# Side-chain requirements of a nanobody against a DUF1844 protein

A lone tyrosine stands among the leucines and methionines of a largely helical site on the target, a DUF1844 domain-containing protein from unclassified Candidatus Omnitrophota. All structures and binding outcomes described here were predicted by computation, and none came from an experiment.

Target sequence: MEEKKIPDIWDVNFINFINGLGLECLMALGKLENPVTKKKESDLRQARYVIDTLDMLREKTKGNLAEDEQKILDEMLVYLKMLFVEVNQEGKDTTND

Starting nanobody: QVQLVESGGGLVQAGGSLRLSCAASGSSFSIKIMGWYRQAPGKQRELVAAIYSPRRISYADSVKGRFTISRDNAKNTVYLQMNSLKPGDTAVYYCNLKRYGIDDEEDYWGQGTQVTVSS

A model of the two together, with the target as the first chain:
Amino acid sequence: MEEKKIPDIWDVNFINFINGLGLECLMALGKLENPVTKKKESDLRQARYVIDTLDMLREKTKGNLAEDEQKILDEMLVYLKMLFVEVNQEGKDTTND
Amino acid sequence: QVQLVESGGGLVQAGGSLRLSCAASGSSFSIKIMGWYRQAPGKQRELVAAIYSPRRISYADSVKGRFTISRDNAKNTVYLQMNSLKPGDTAVYYCNLKRYGIDDEEDYWGQGTQVTVSS
């Protein structure tokens, strides 16, 4: 039997929510094209804000996440923080021209 | 390893509707974008729709207002509702998953499902 109801595009759950934040952070780091403007643009203040938001969520949810939820959030934070450092260093090296 | 399985294609008259489904399986816990591409005979594969977040969805201009992408995280499944189909929508439709993580950026594709729109 095929799926009888197509889920709403506003399906709210924790993994879906943090995945959206991760993608927003990638856009702010200039690593992902903004699907509206069709351009890659950096905004390091926005990227920091999203990373800090994810850190706050990790603290507020401590002990309350399913195993896969916790793993996804942890991996996301490691990845985004590493990428933030990389992009921040590149911007510092190139903007002084 | 991620595997993508499409379903829901078929033959439909112009003006009709189809719903495509793509189920993802495998151990992937990184940031990801899921979407649909299509390829008509003799043409390059083109983006149809990709879902980034509820407020950040990309559609090809040719399908805006007719196609709707959505997802069901509980089933790790993405859907493409295709309404007001035209003969020009005839193509093989592929599910795509782009994964972003520490190890690498990976791009996964399903086997494709044929959509044929008759006039």

Residues were numbered sequentially along each chain, without an antibody scheme. Each mutant was made from, and compared with, the best design so far, termed the template.

## Mutant 1

The nanobody's CDR1 received three substitutions: phenylalanine 29 to tyrosine, lysine 32 to asparagine and isoleucine 33 to leucine. On the target, the first had touched Ile72, the second Asn19 through a backbone hydrogen bond, and the third Leu23 and Leu32. The mutant ranked far better and became the template.

Tyr29 additionally reached target Asp68 and Lys71, whose charges may suit its hydroxyl. Asn32 kept the backbone bond, Leu33 retained only target Leu23, and hydrogen bonds to target Asn16 and Asn34 disappeared elsewhere. No substitution could be credited alone.

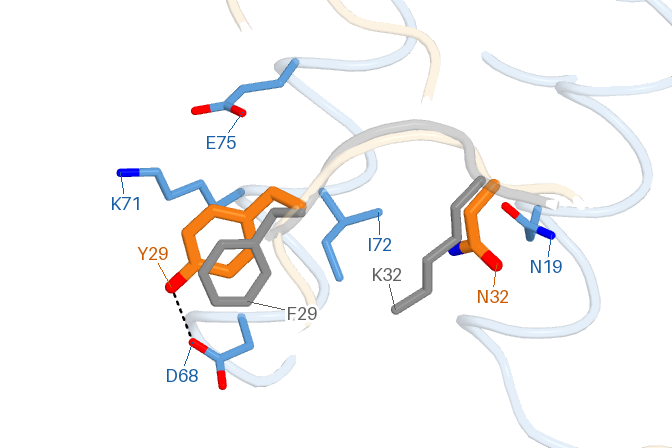
Phenylalanine 29 to tyrosine and lysine 32 to asparagine (old side chains gray, new orange) beside target Asn19, Asp68, Lys71 and Ile72 (blue). Each close-up shows one of several predicted models, with close polar atoms joined by dashes; the text counts only contacts that most of the models share.

## Mutant 2

Isoleucine 31 to glycine was combined with asparagine 32 to valine and glutamate 105 to tryptophan. Ile31 had nestled among target Gly22, Leu23, Leu26, Met76, Tyr79 and Leu80, while Asn32 bonded to target Asn19 and Glu105 paired with target Lys31. The set was predicted to be severely damaging. No reliable complex emerged, plausibly because glycine left a hydrophobic pocket empty.

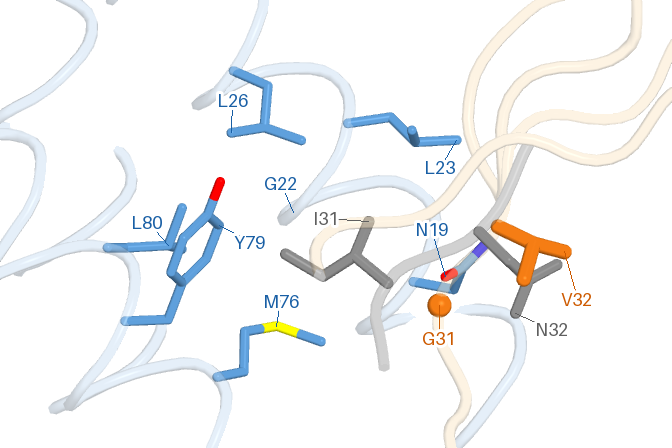
Isoleucine 31 to glycine and asparagine 32 to valine, overlaid on the template pose, with target Asn19, Leu23 and Met76.

## Mutant 3

Serine 53 to leucine accompanied tyrosine 100 to phenylalanine. The serine had grazed target Gly20, and the CDR3 tyrosine had rested on target Leu26 and Tyr79. This mutant ranked worse. Phe100 kept both partners, Leu53 settled against target Gly20, and packing appeared at target Ile9 and Trp10, so the contacts did not explain the decline.

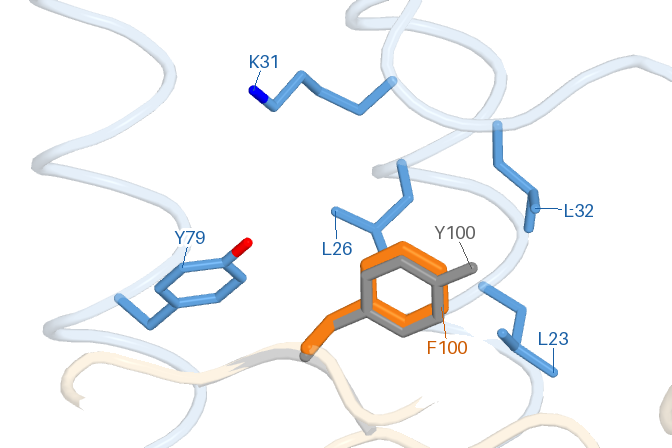
Tyrosine 100 to phenylalanine beside target Leu26 and Tyr79.

## Mutant 4

The substitutions were tyrosine 29 to tryptophan, tyrosine 52 to isoleucine and glutamate 105 to histidine. Their respective target partners had been Asp68, Lys71 and Ile72; Met27, Leu32 and Pro35; and Lys31. They were predicted to be tolerated, without advantage, and were not kept.

Trp29 shifted toward target Ile15, Asn19 and Met76, and Ile52 met target Leu23, Met27 and Pro35. New packing may have offset the salt bridge lost at position 105.

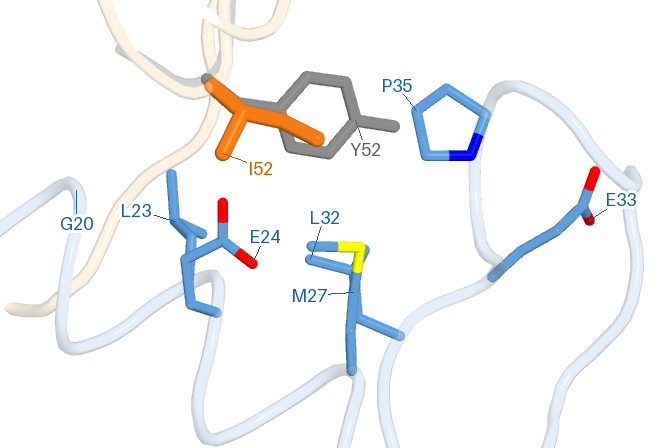
Tyrosine 52 to isoleucine beside target Leu23, Met27 and Pro35.

## Mutant 5

Tyrosine 52 to phenylalanine, tyrosine 100 to leucine and isoleucine 102 to alanine came together. The tyrosines had covered patches around target Met27 and Leu26, and Ile102 had touched target Val78, Tyr79 and Met82. The ranking fell sharply. The nanobody could not be placed with confidence, perhaps because both CDR3 side chains shrank.

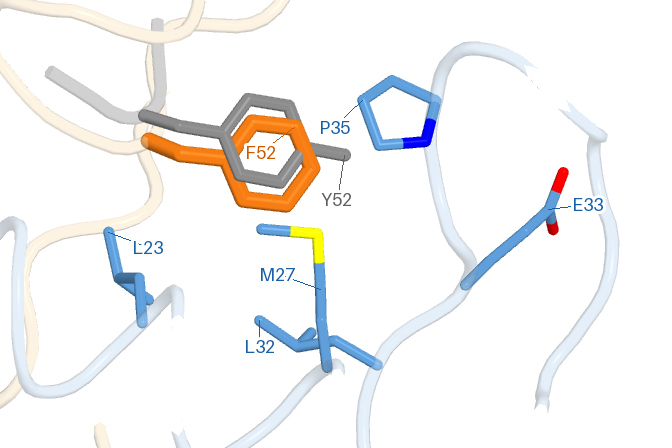
Tyrosine 52 to phenylalanine, overlaid on the template pose, with target Met27, Leu32 and Pro35.

## Mutant 6

Leucine 33 to phenylalanine and serine 58 to asparagine altered residues lying against target Leu23 and Pro35, respectively. The pair ranked far worse and gave no dependable structure. A rigid ring may have been too bulky at position 33.

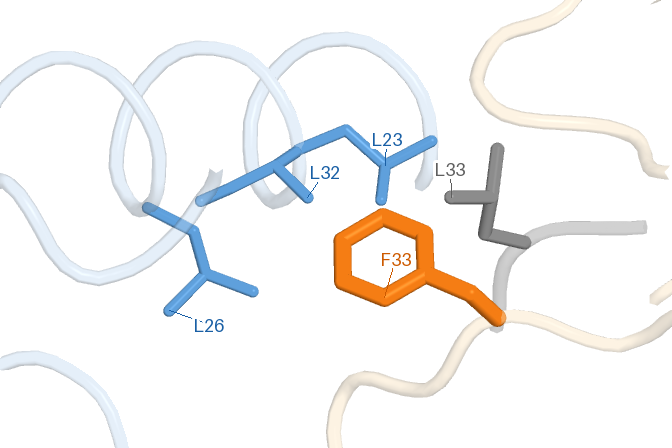
Leucine 33 to phenylalanine near target Leu23, Leu26 and Leu32.

## Mutant 7

In CDR2, tyrosine 52 to threonine was paired with proline 54 to alanine. The tyrosine had spanned target Met27, Leu32 and Pro35, and the proline had leaned on target Trp10. The change was predicted to be damaging. Both smaller residues merely brushed the target, suggesting a loss of packing that a new contact between Ser53 and target Glu24 could not repay.

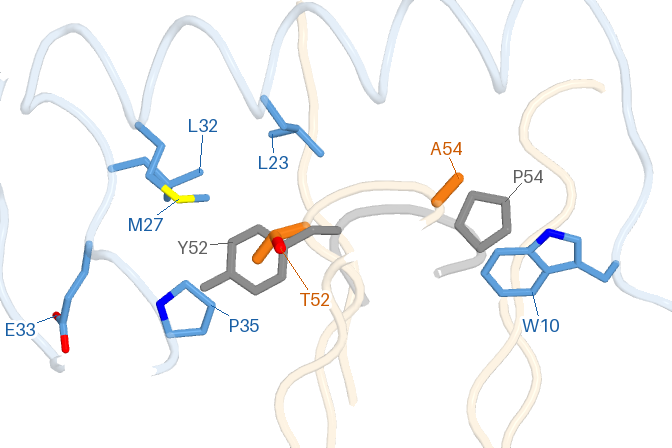
Tyrosine 52 to threonine and proline 54 to alanine near target Trp10, Met27 and Pro35.

## Mutant 8

This mutant carried tyrosine 29 to phenylalanine, serine 53 to aspartate and proline 54 to arginine, at positions adjoining target Ile72, Gly20 and Trp10, respectively. It ranked far worse, with no credible pose. Since the starting design had accommodated Phe29, the new CDR2 charges were the likelier cause.

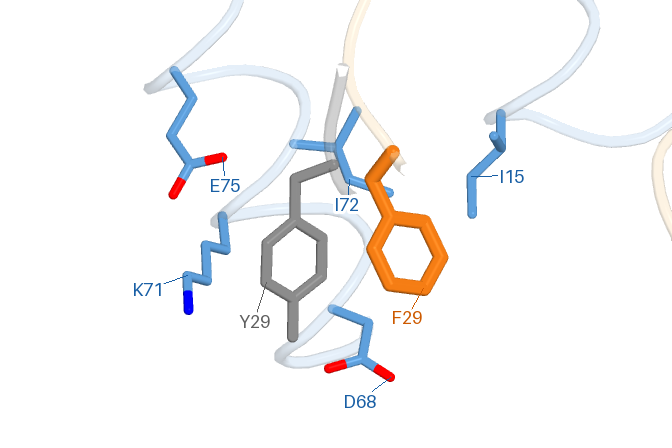
Tyrosine 29 to phenylalanine near target Asp68, Lys71 and Ile72.

## Mutant 9

Serine 53 to aspartate was joined by arginine 56 to lysine and tyrosine 100 to isoleucine. On the target, the serine had skimmed Gly20, the arginine had met Met27, and the tyrosine Leu26 and Tyr79. Severe damage was predicted, and the pose was uncertain. Repulsion between Asp53 and target Glu24, or loss of the aromatic ring, could have contributed.

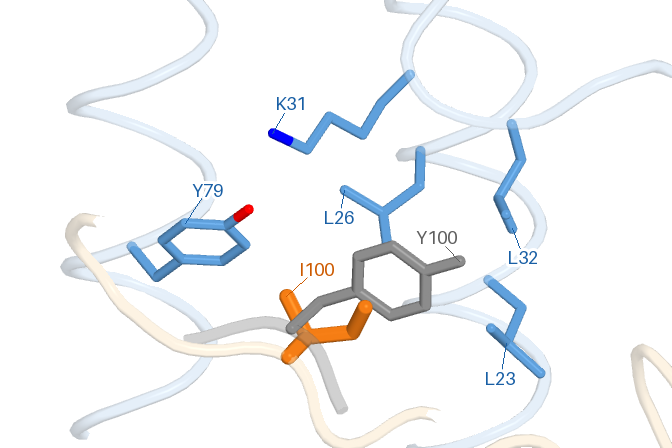
Tyrosine 100 to isoleucine, overlaid on the template pose, with target Leu26 and Tyr79.

## Mutant 10

Tyrosine 29 to phenylalanine and isoleucine 102 to leucine changed residues facing target Asp68, Lys71 and Ile72, and target Val78, Tyr79 and Met82, respectively. The ranking hardly moved, and the template stayed. Leu102 preserved its contacts, whereas Phe29 held only target Ile72, which cautioned against crediting the first mutant's gain to the hydroxyl alone.

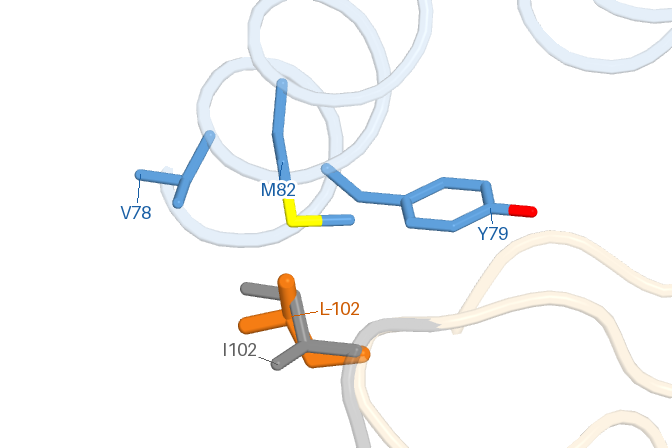
Isoleucine 102 to leucine beside target Val78, Tyr79 and Met82.

## Mutant 11

Serine 28 to leucine and arginine 99 to lysine replaced residues with no consistent target contact. The pair was predicted to be advantageous and was carried forward. Leu28 only grazed target Ile72, Lys99 remained unengaged, and Pro54 lost its packing against target Trp10, leaving the gain unexplained.

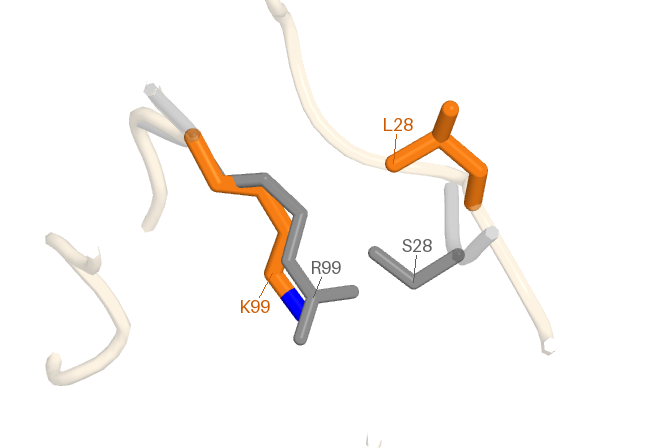
Serine 28 to leucine and arginine 99 to lysine, with no target residue near enough to draw.

## Mutant 12

Leucine 33 to isoleucine, beside target Leu23, was combined with tyrosine 100 to isoleucine, beside target Leu26 and Tyr79. The result ranked far worse and lacked a trustworthy pose. Ile33 had fitted the starting complex, so suspicion fell mainly on position 100.

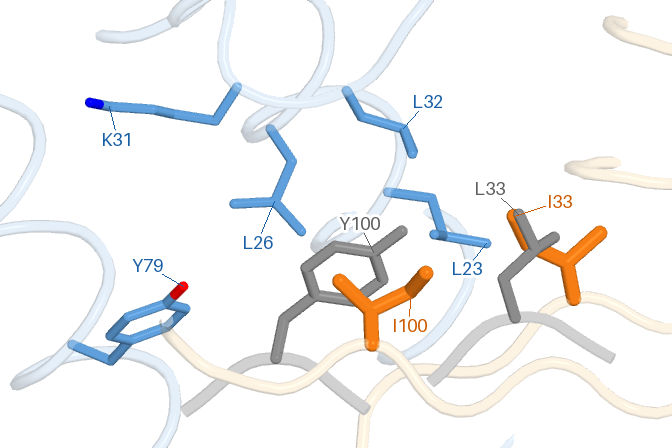
Tyrosine 100 to isoleucine and leucine 33 to isoleucine near target Leu23, Leu26 and Tyr79.

## Mutant 13

Tyrosine 29 to serine, arginine 56 to isoleucine and tyrosine 100 to lysine were introduced together. The tyrosines had lain around target Ile72 and Tyr79, while Arg56 had formed a salt bridge with target Glu24. The prediction was strongly unfavorable. No convincing arrangement was found, possibly because two separate patches lost aromatic cover.

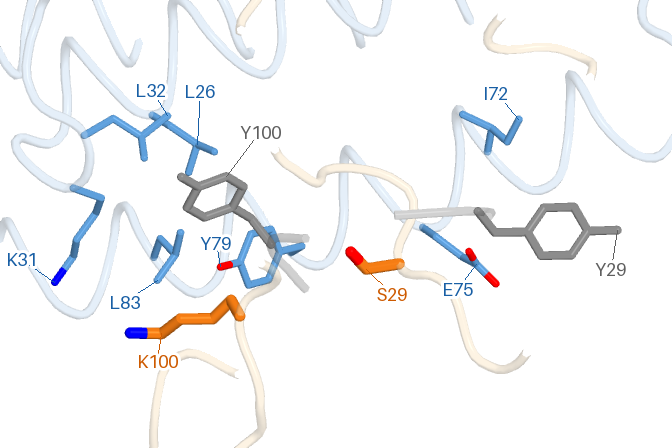
Tyrosine 100 to lysine and tyrosine 29 to serine near target Leu26, Ile72 and Tyr79.

## Mutant 14

Isoleucine 31 to leucine, leucine 33 to glycine and tyrosine 52 to isoleucine involved the target's hydrophobic pocket, its Leu23 and its Met27 patch, respectively. This mutant ranked far worse and could not be positioned reliably. Ile52 had been tolerated in mutant 4, which pointed toward disrupted CDR1 packing.

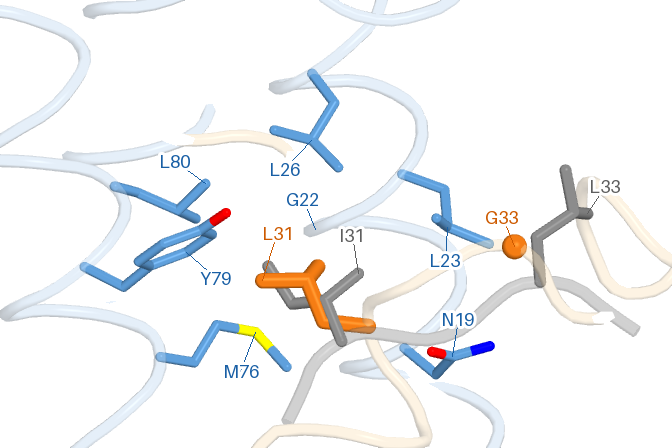
Isoleucine 31 to leucine and leucine 33 to glycine near target Leu23, Leu26 and Met76.

## Mutant 15

Arginine 56 to leucine was paired with serine 58 to aspartate. Arg56 had bridged to target Glu24 and lain against Met27 and Pro35, while Ser58 had just reached that proline. The mutant ranked better and became the template.

Leu56 gave up the salt bridge but kept the nonpolar contacts. Asp58 pressed against target Pro35 and formed a salt bridge with target Lys38. Together they probably suited a hydrophobic patch bordered by positive charge.

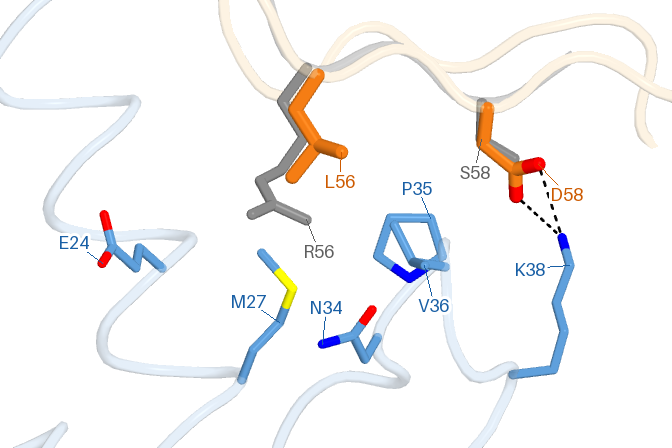
Arginine 56 to leucine and serine 58 to aspartate beside target Glu24, Met27, Pro35 and Lys38.

## Mutant 16

The substitutions were tyrosine 29 to glutamine, serine 30 to arginine and arginine 55 to tyrosine. Tyr29 had covered target Asp68 and Ile72, and the others had brushed target Asn19 and Trp10, respectively. They were predicted to be damaging. Gln29 hydrogen-bonded to target Lys71 but left Asp68, Arg30 remained peripheral, and Tyr55 found no lasting partner. The new bond may have been a poor exchange for a ring.

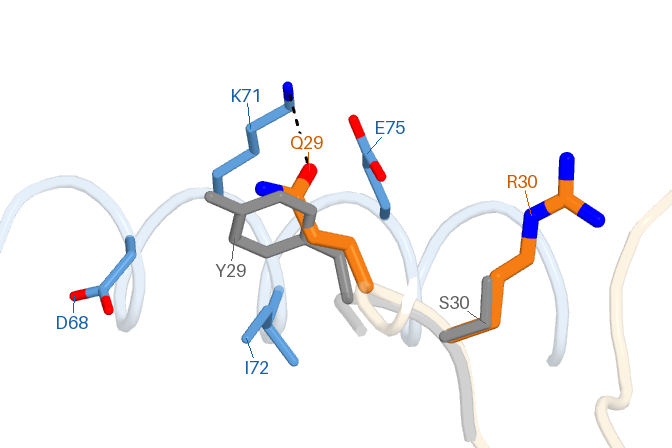
Tyrosine 29 to glutamine and serine 30 to arginine near target Asp68, Lys71 and Ile72.

## Mutant 17

Aspartate 58 to glutamate lengthened the partner of target Pro35 and Lys38, while glycine 101 to arginine enlarged a residue skimming target Tyr79. A worse ranking followed. The contacts, including the salt bridge, persisted and offered no explanation, although CDR3 may have needed glycine's flexibility.

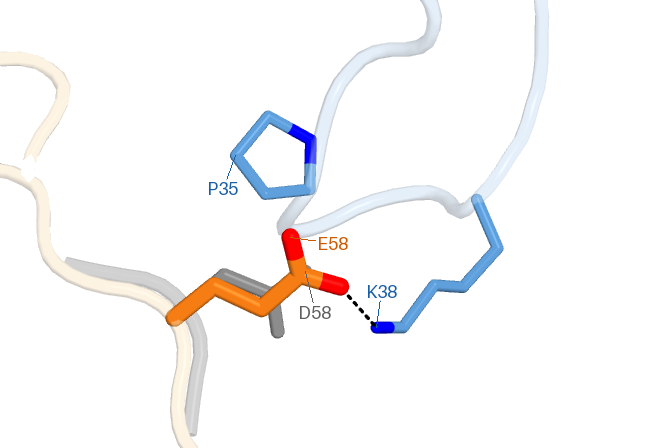
Aspartate 58 to glutamate beside target Pro35 and Lys38.

## Mutant 18

Leucine 33 to valine, tyrosine 100 to lysine and isoleucine 102 to serine altered residues that jointly covered target Leu23, Leu26 and Tyr79. The combination was predicted to be highly damaging. Val33 retained target Leu23, but Lys100 moved to target Leu32 and Ser102 scarcely reached target Tyr79. Polar side chains apparently could not cover this hydrophobic face.

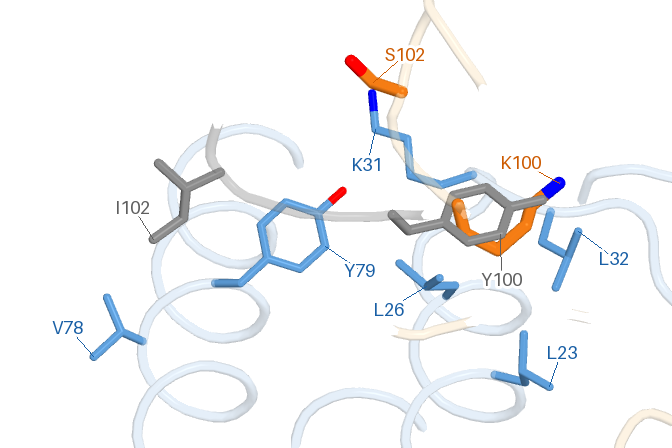
Tyrosine 100 to lysine and isoleucine 102 to serine near target Leu26, Leu32 and Tyr79.

## Mutant 19

Tyrosine 52 to leucine, serine 53 to threonine and tyrosine 100 to tryptophan were combined. Both tyrosines had touched target Leu23 alongside their usual patches, and the serine had bordered target Gly20. The mutant ranked far worse, without a well-defined complex. Tryptophan may have been too large, although the CDR2 changes could also have been responsible.

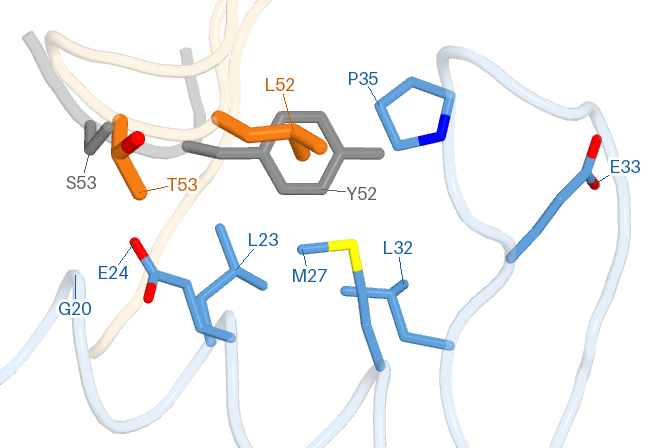
Tyrosine 52 to leucine and serine 53 to threonine near target Gly20, Leu23 and Met27.

## The resulting design and the target's preferences

Mutant 15, which also carried the substitutions of mutants 1 and 11, was the best design. It ranked far better than the starting nanobody, and its interface was modelled with confidence.

Final sequence: QVQLVESGGGLVQAGGSLRLSCAASGSLYSINLMGWYRQAPGKQRELVAAIYSPRLIDYADSVKGRFTISRDNAKNTVYLQMNSLKPGDTAVYYCNLKKYGIDDEEDYWGQGTQVTVSS

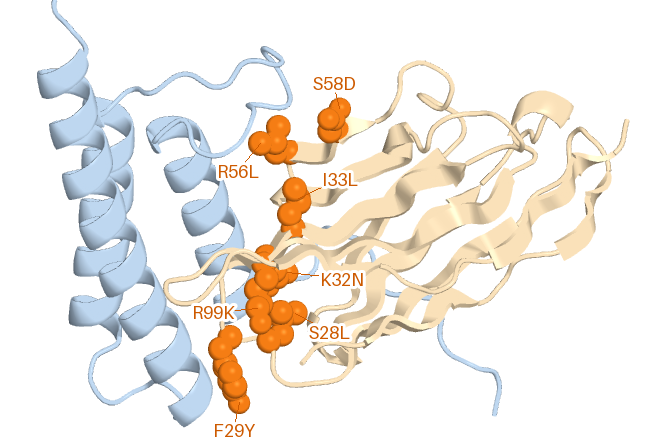
The final complex, with the target pale blue, the nanobody pale orange and side chains differing from the start as orange spheres.

The predictions favored a hydrophobic center over target Leu23, Leu26 and Tyr79, with nanobody Ile31 filling the pocket, Leu33 alongside, and Tyr100 supported by isoleucine or leucine at 102. Every mutant replacing Ile31 or Tyr100 ranked lower, although each carried other substitutions too.

Around this center, the models preferred an aromatic residue at nanobody position 29 against target Ile72, and a substantial side chain such as tyrosine at 52 against target Met27 and Pro35. They also favored Leu56 on that patch together with Asp58 opposite target Lys38. Hydrogen bonds from the nanobody's Asn32 backbone, Asn73 and Glu105 reached target Asn19, Asn16 and Tyr79, respectively. Leu28 and Lys99 helped jointly for no evident reason.

The predictions disfavored combinations that put glycine at nanobody position 31 or 33, phenylalanine at 33, threonine at 52, aspartate at 53, or small or charged residues in place of Tyr100 and Ile102. Added contacts alone did not ensure a better ranking, and every gain left the hydrophobic center covered.